Substitutions in an antibody Fv directed at a cupin domain protein

An aspartate in a target loop stands out at this site, because the starting antibody Fv meets it with both a tyrosine and a lysine. The target is a cupin type-2 domain-containing protein from Actinomycetes. All structures and binding effects described here are computed and would need confirming by experiment.

Target sequence: MEDQVWQPLVTVEGLPLTGGEGRFRLLETAESGLAYLIHYPAGVASPTHAHDHDSIVYVLSGRIRGTVDGVEAELEPGASILHPRGVDHHVEALTDSMWVEFKSPLPRRPPIA

Starting design: VH: QVQLVQSGAEVKKPGSSVKVSCKASGGLFNHLQASWVRQAPGQGLEYLGWIYPNSGRTKYNEKFKGRVTITADKSTSTAYMELSSLRSEDTAVYYCARGGSGTGGNSGPLAYWGQGTMVTVSS VL: DVVMTQSPLSLPVTLGQPASISCRSSQSLVQDNGKNYLYWFQQRPGQSPRRLIYKASNRDSGVPDRFSGSGSGTDFTLKISRVEAEDVGVYYCMQGIQSLRTFGQGTKLEIK

Numbering is sequential along each chain and follows no antibody scheme. Binder residues are marked VH or VL, and unmarked residues belong to the target. The aspartate is Asp88, and its partners are VL Tyr37 and VL Lys55. VL also reaches Pro47 and Thr48, while VH covers strand residues Val71 and Leu82 and loop residues including Asp69 and Pro84 to Val87.

1. The predicted annotation for VL Y37K is strongly affinity-reducing. In the starting design, VL Tyr37 of CDR-L1 lies against Asp88 and hydrogen-bonds to it, whereas the mutant cannot be placed reliably on the target. Lysine complements the charge of aspartate, but a flexible chain is apparently a poor replacement for a ring that supplies both packing and a well-positioned hydroxyl. The starting design is kept.

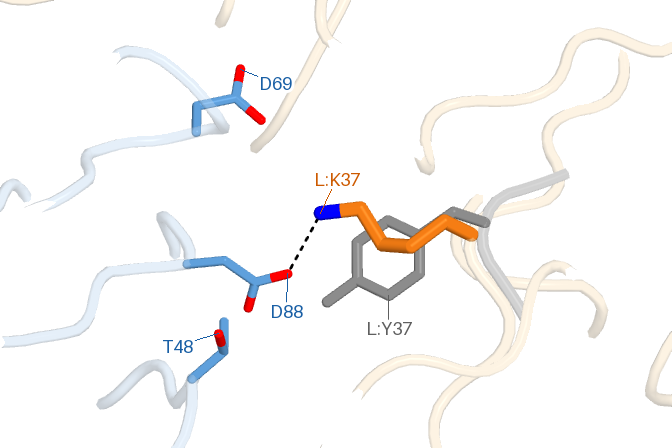
VL Y37K is shown with Thr48, Asp69 and Asp88, with the old side chain gray, the new one orange and target residues blue. Here and below, any dashes link polar atoms that lie close in one sampled model; the text follows the consensus of the predictions, so the two can differ.

2. VH T103V + VL K55R is expected to weaken binding greatly. VH Thr103 in CDR-H3 rests on Asp52, and VL Lys55 in CDR-L2 forms a salt bridge with Asp88. Valine removes a hydroxyl beside an acid, and arginine keeps the charge in a bulkier form. The mutant yields no dependable bound structure, so neither change can be singled out, and both are dropped.

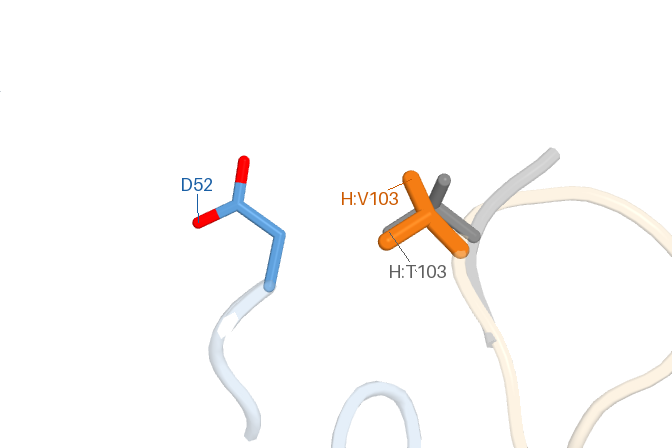
VH T103V is shown beside Asp52.

3. Assuming the binder acquires VH Q33P, the complex is predicted to be more stable. VH Gln33 in CDR-H1 touches Val71 and forms hydrogen bonds with Asp69 that involve the backbone of each residue. Proline gives up those bonds and packs against both Asp69 and Val71. VH Tyr52 also gains contact with Val68, and VL Arg101 bonds to the Asp69 backbone. The compact, rigid ring may let its neighbours settle closer to the target. This mutant becomes the best design so far.

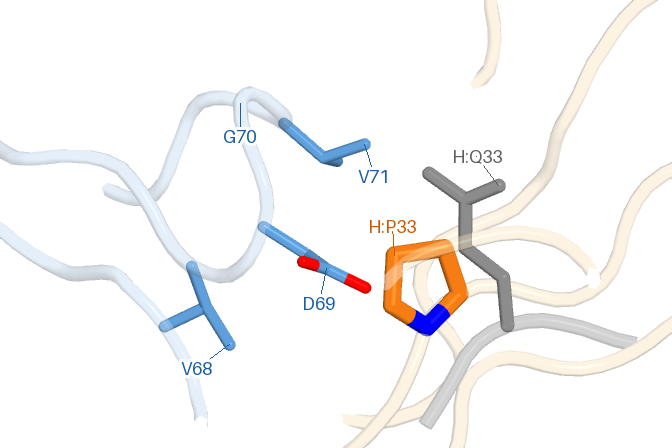
VH Q33P is shown with Val68, Asp69, Gly70 and Val71.

4. With VH Y52I + VL D32S, the binder is expected to bind less tightly. VH Tyr52 in CDR-H2 spans a hydrophobic patch of Val68, Val71, Ala73 and Ile81, of which isoleucine reaches only Val71. In CDR-L1, VL Asp32 lies against Pro47 and bonds to the Thr48 backbone, while serine merely grazes Pro47. VL Gln31 trades its packing against Thr48 for a hydrogen bond. Reduced coverage at either position could explain the decline, and the pair is not kept.

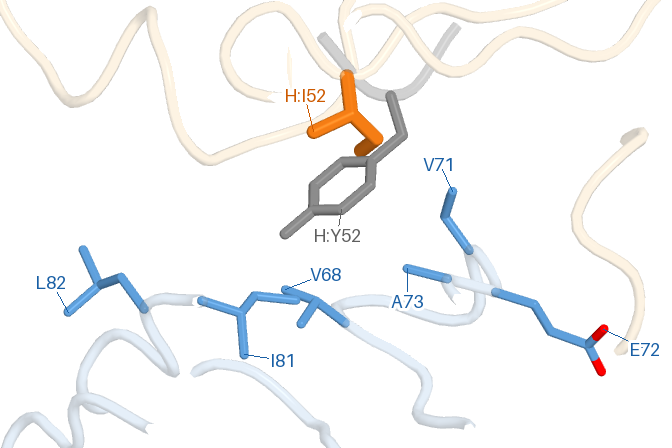
VH Y52I is shown with Val68, Val71, Ala73 and Ile81.

5. The computed annotation for VH T103G + VH P109R is affinity-enhancing. Both positions lie in CDR-H3. VH Pro109 only brushes Asp69, but arginine packs against it, bonds to it through the backbone and forms salt bridges with Asp69 and Asp88. Glycine gives up most of the threonine's contact with Asp52, and VH Ser107 loses its hydrogen bond to Gly86. A long cation between acidic residues is a plausible source of the gain, although the substitutions are not tested separately. Both are carried forward.

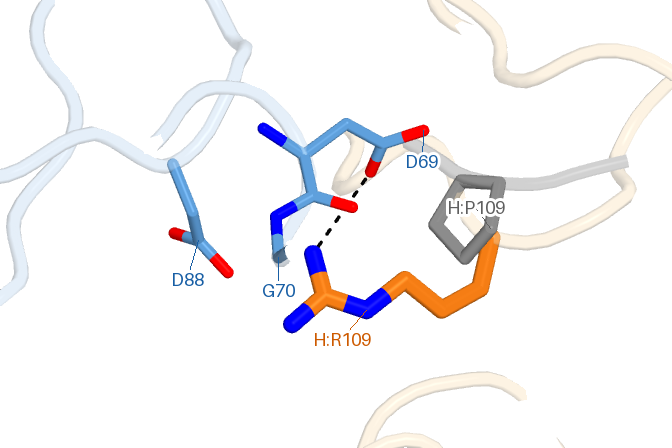
VH P109R is shown with Asp69, Gly70 and Asp88.

6. VH Y52N + VH G108H is expected to weaken binding sharply. Asparagine only skims the strand from Val71 to Ala73, abandoning the hydrophobic patch that VH Tyr52 covers. Histidine in CDR-H3 adds bulk but, like the glycine, makes only marginal contact. Loss of aromatic packing would fit both this mutant and mutant 4, though the loop may also need the flexibility of glycine. Neither substitution is retained.

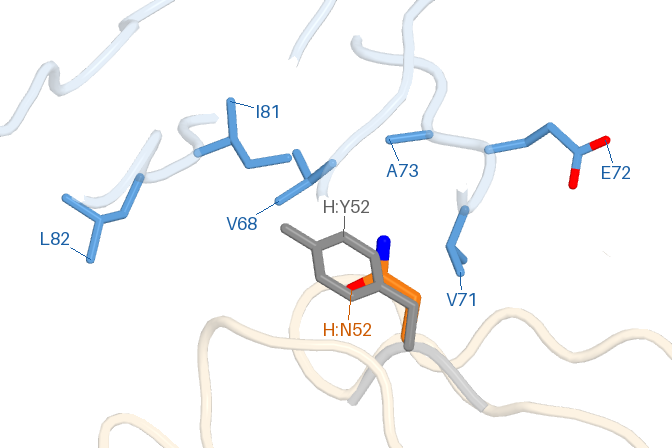
VH Y52N is shown with Val68, Val71, Glu72, Ala73 and Ile81.

7. Assuming the binder acquires VH R109Y + VL D32H, the modelled complex will be much less stable. VH Tyr109 keeps the backbone bond to Asp69 and hydrogen-bonds to Asp88, but a neutral ring cannot form salt bridges. VL His32 rests on Thr18 and Pro47 without the aspartate's hydrogen bonds to Thr48. VH Tyr52 also loses its packing against Val71 and Ala73, suggesting that the new rings disturb the wider fit. The best design so far is unchanged.

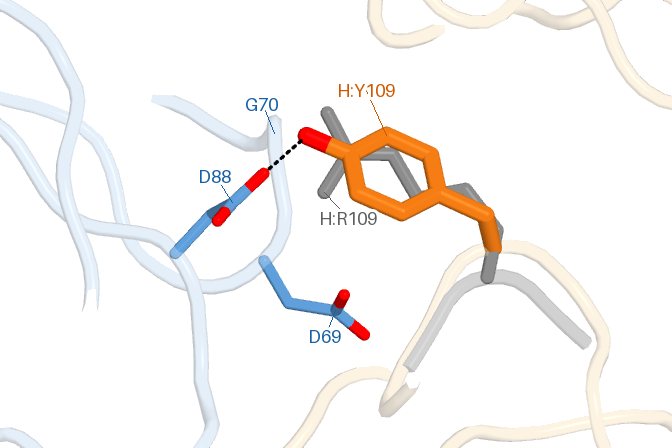
VH R109Y is shown with Asp69, Gly70 and Asp88.

8. With VH W50V + VH G108P, the binder is expected to bind far less tightly. VH Trp50 in CDR-H2 sits against Val71, and VH Gly108 lies just within reach of Asp69. No reliable binding arrangement emerges for the mutant. Valine may be too short to replace the indole, or proline may force CDR-H3 out of shape. The pair is discarded.

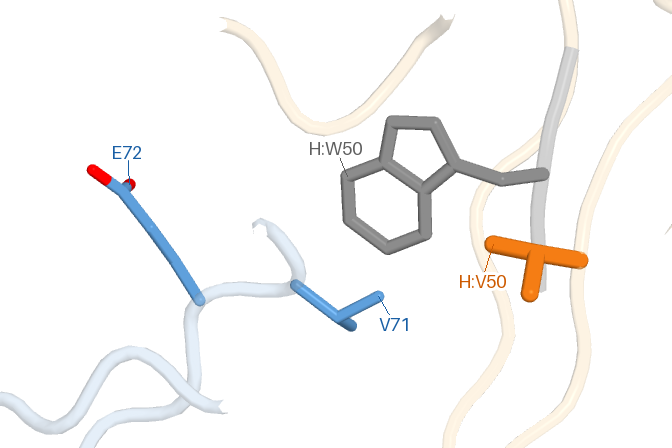
VH W50V is shown with Val71 and Glu72.

9. The predicted annotation for VL N33R is strongly affinity-reducing. VL Asn33 in CDR-L1 fits against Thr48 and bonds to its backbone, whereas arginine makes only glancing contact with Leu15 and Pro16. VL Asp32 shifts its packing from Pro47 to Thr48, and VL Tyr37 loses its hydrogen bond to Asp88. This single substitution suggests that a short polar side chain suits the Thr48 loop and helps keep its neighbours aligned. Asparagine stays.

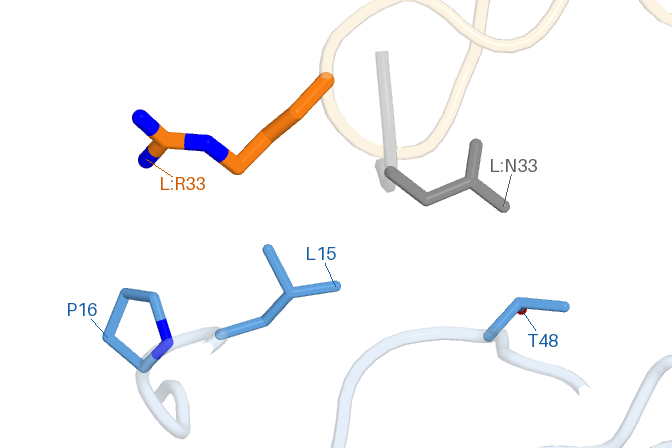
VL N33R is shown with Leu15, Pro16 and Thr48.

10. VH G105Q + VL K55Y is expected to leave binding about as it is. VH Gly105 in CDR-H3 hardly reaches Gly86, while glutamine packs against Ala50. Tyrosine forfeits the salt bridge from VL Lys55 to Asp88, and VH Leu28 regains a contact with Pro84 lost in mutant 5. The added packing may offset the missing charge pair, or that pair may contribute little. The mutant is not adopted.

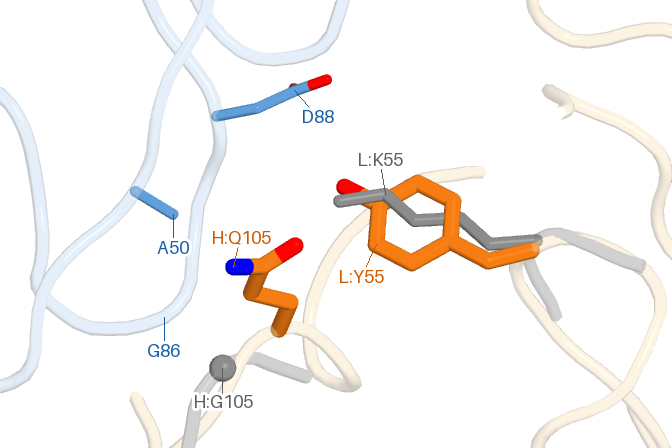
VH G105Q + VL K55Y is shown with Ala50, Gly86 and Asp88.

11. Assuming the binder acquires VH P33V + VH G103S, the complex is predicted to be less stable. Valine contacts Asp69 and Val71 as proline does, and serine, like glycine, scarcely meets Asp52. VH Ser107 even recovers its hydrogen bond to Gly86. The contacts do not explain the decline, and the best design so far keeps its proline and glycine.

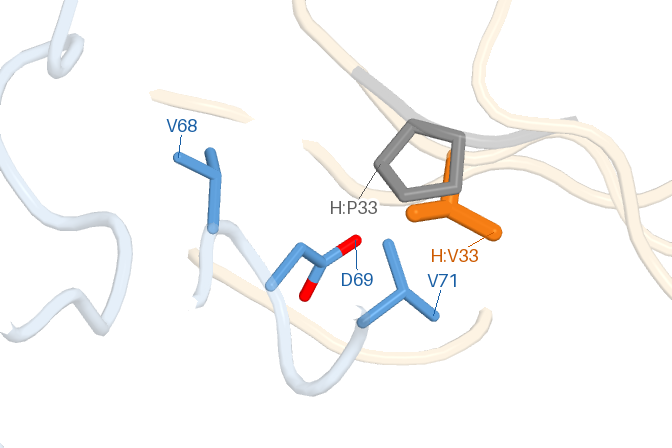
VH P33V is shown with Val68, Asp69 and Val71.

12. With VH G99N + VL S99Q, the binder is expected to bind much less tightly. In CDR-H3, asparagine turns the glycine's faint contact with Asp69 into packing and a hydrogen bond, but VH Pro33 loses its hold on that residue. In CDR-L3, glutamine loses the serine's packing against Val71 and only skirts Gly70 and Glu72. Crowding by either larger side chain may outweigh the new bond. Both are left out.

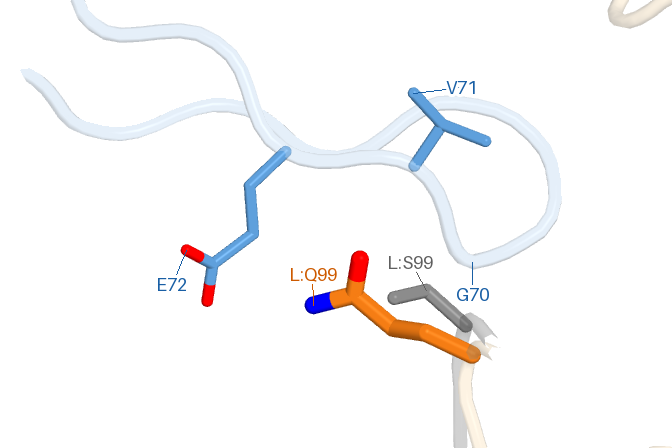
VL S99Q is shown with Gly70, Val71 and Glu72.

13. The computed annotation for VH S55T + VL R101L is affinity-enhancing. VH Ser55 in CDR-H2 has no persistent target contact, and threonine just reaches Ala73. In CDR-L3, leucine gives up the arginine's bond to the Asp69 backbone and makes no lasting contact. Elsewhere, VH Leu28 packs against Pro84, VH Leu32 meets Asp69 and VH Ser107 bonds to Gly86. VH Arg109 loses its salt bridges but remains packed against Asp69 and hydrogen-bonded to it. The benefit appears indirect, perhaps through better seating of the VH loops, and cannot be assigned to either substitution. Both enter the best design so far.

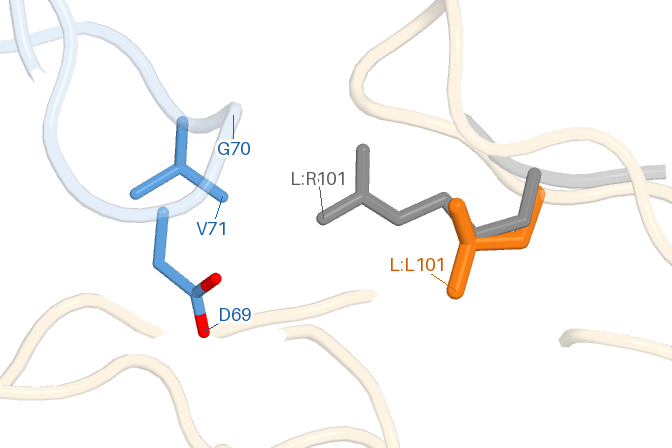
VL R101L is shown with Asp69, Gly70 and Val71.

14. VH G99N + VH R109N is expected to weaken binding severely. VH Asn99 again bonds to Asp69, but VH Asn109 lacks the arginine's hydrogen bonds and hardly reaches that residue. VH Leu32 and VH Pro33 both stop packing against it. As in mutant 12, an added bond to Asp69 accompanies a loss of surrounding contacts, which suggests that the overall fit matters more. The pair is rejected.

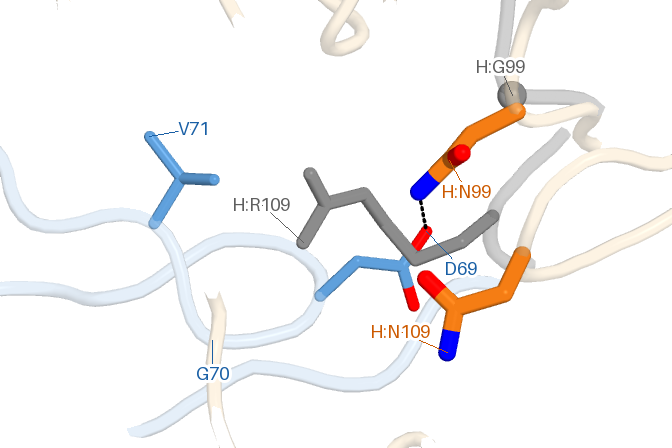
VH G99N + VH R109N is shown with Asp69, Gly70 and Val71.

15. Assuming the binder acquires VH P33E + VH R109P, the modelled complex will be far less stable. VH Pro33 and VH Arg109 both adjoin Asp69 beforehand, and the mutant has no trustworthy placement. Glutamate would bring a negative charge near that aspartate, while proline removes a positive charge and a backbone NH. Either change could be damaging, and neither is kept.

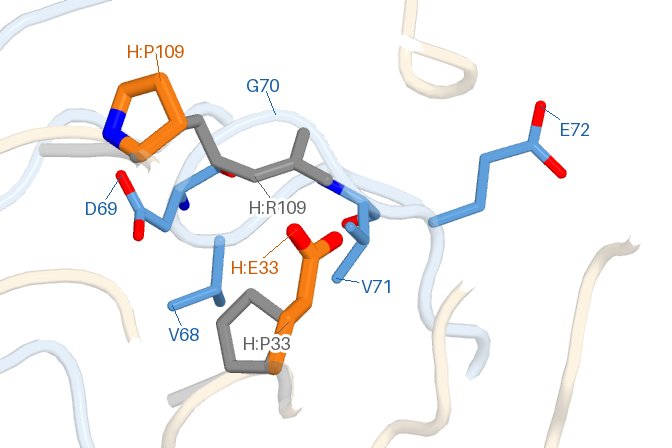
VH P33E + VH R109P is laid onto the earlier design's pose, with Val68 through Glu72 drawn.

16. With VH R109L, the binder is expected to bind far less tightly. Leucine still lies against Asp69 but makes none of the arginine's hydrogen bonds, and VH Leu32 loses its packing there too. This mutant isolates the position and indicates that nonpolar bulk is insufficient. The reach, charge and hydrogen-bonding capacity of arginine probably suit the acidic loop even without a steady salt bridge. Arginine is retained.

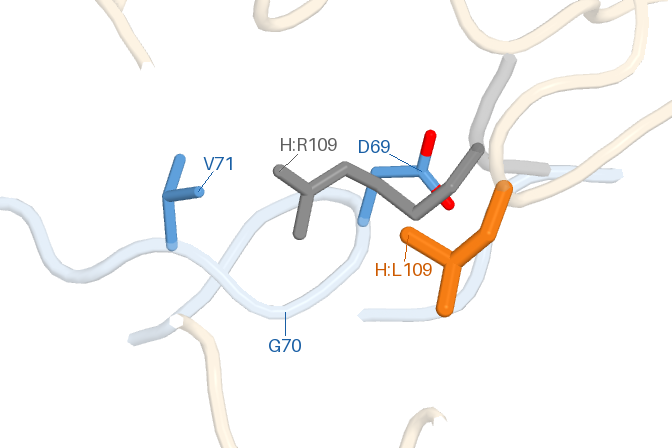
VH R109L is shown with Asp69, Gly70 and Val71.

17. The predicted annotation for VH P33V + VH R109P is strongly affinity-reducing. VH Val33 gains a backbone bond to Asp69 but lacks the proline's packing against Val71. VH Pro109 keeps none of the arginine's steady contacts, and VH Tyr52 slips off Ala73 and Ile81. The decline exceeds that of mutant 11, which shares the valine, consistent with a large cost for removing arginine. The pair is not adopted.

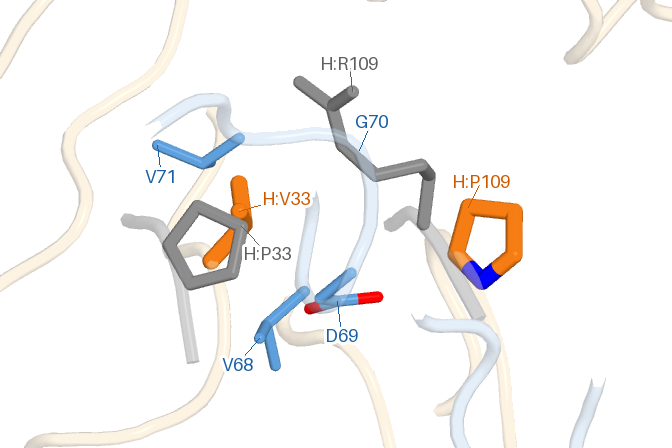
VH P33V + VH R109P is shown with Val68, Asp69, Gly70 and Val71.

The best design overall is mutant 13, which carries VH Q33P + VH S55T + VH T103G + VH P109R + VL R101L. It is predicted to bind far better than the starting design, and its interface is modelled with confidence.

Final design: VH: QVQLVQSGAEVKKPGSSVKVSCKASGGLFNHLPASWVRQAPGQGLEYLGWIYPNTGRTKYNEKFKGRVTITADKSTSTAYMELSSLRSEDTAVYYCARGGSGGGGNSGRLAYWGQGTMVTVSS VL: DVVMTQSPLSLPVTLGQPASISCRSSQSLVQDNGKNYLYWFQQRPGQSPRRLIYKASNRDSGVPDRFSGSGSGTDFTLKISRVEAEDVGVYYCMQGIQSLLTFGQGTKLEIK

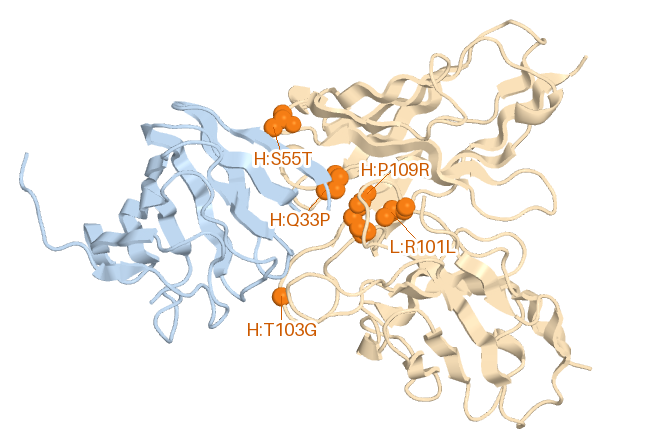
The whole final complex is shown with the target pale blue, the binder pale orange and side chains that differ from the start as orange spheres.

The predictions favor a binder that fits closely around Asp69, with a compact proline at VH 33, a hydrogen-bonding arginine at VH 109 and VH Leu32 alongside. They also favor aromatic cover for the adjacent hydrophobic patch, with VH Trp50 on Val71 and VH Tyr52 across Val68, Val71, Ala73 and Ile81, although neither is changed alone. In VL, single substitutions support a short polar Asn33 at the target's Thr48 and an aromatic Tyr37 at the target's Asp88. VL Asp32 and VL Lys55 add polar contacts, though the lysine can be lost in one paired change with little predicted effect.

On the evidence of paired changes, the predictions also favor glycine at VH 99, 103 and 108, serine at VL 99, and VH Thr55 together with VL Leu101. They disfavor shrinking the aromatic residues, replacing VH Arg109, gaining a bond to Asp69 at the expense of nearby packing, and placing long cations at VL 33 or VL 37, despite the acidic character of the site.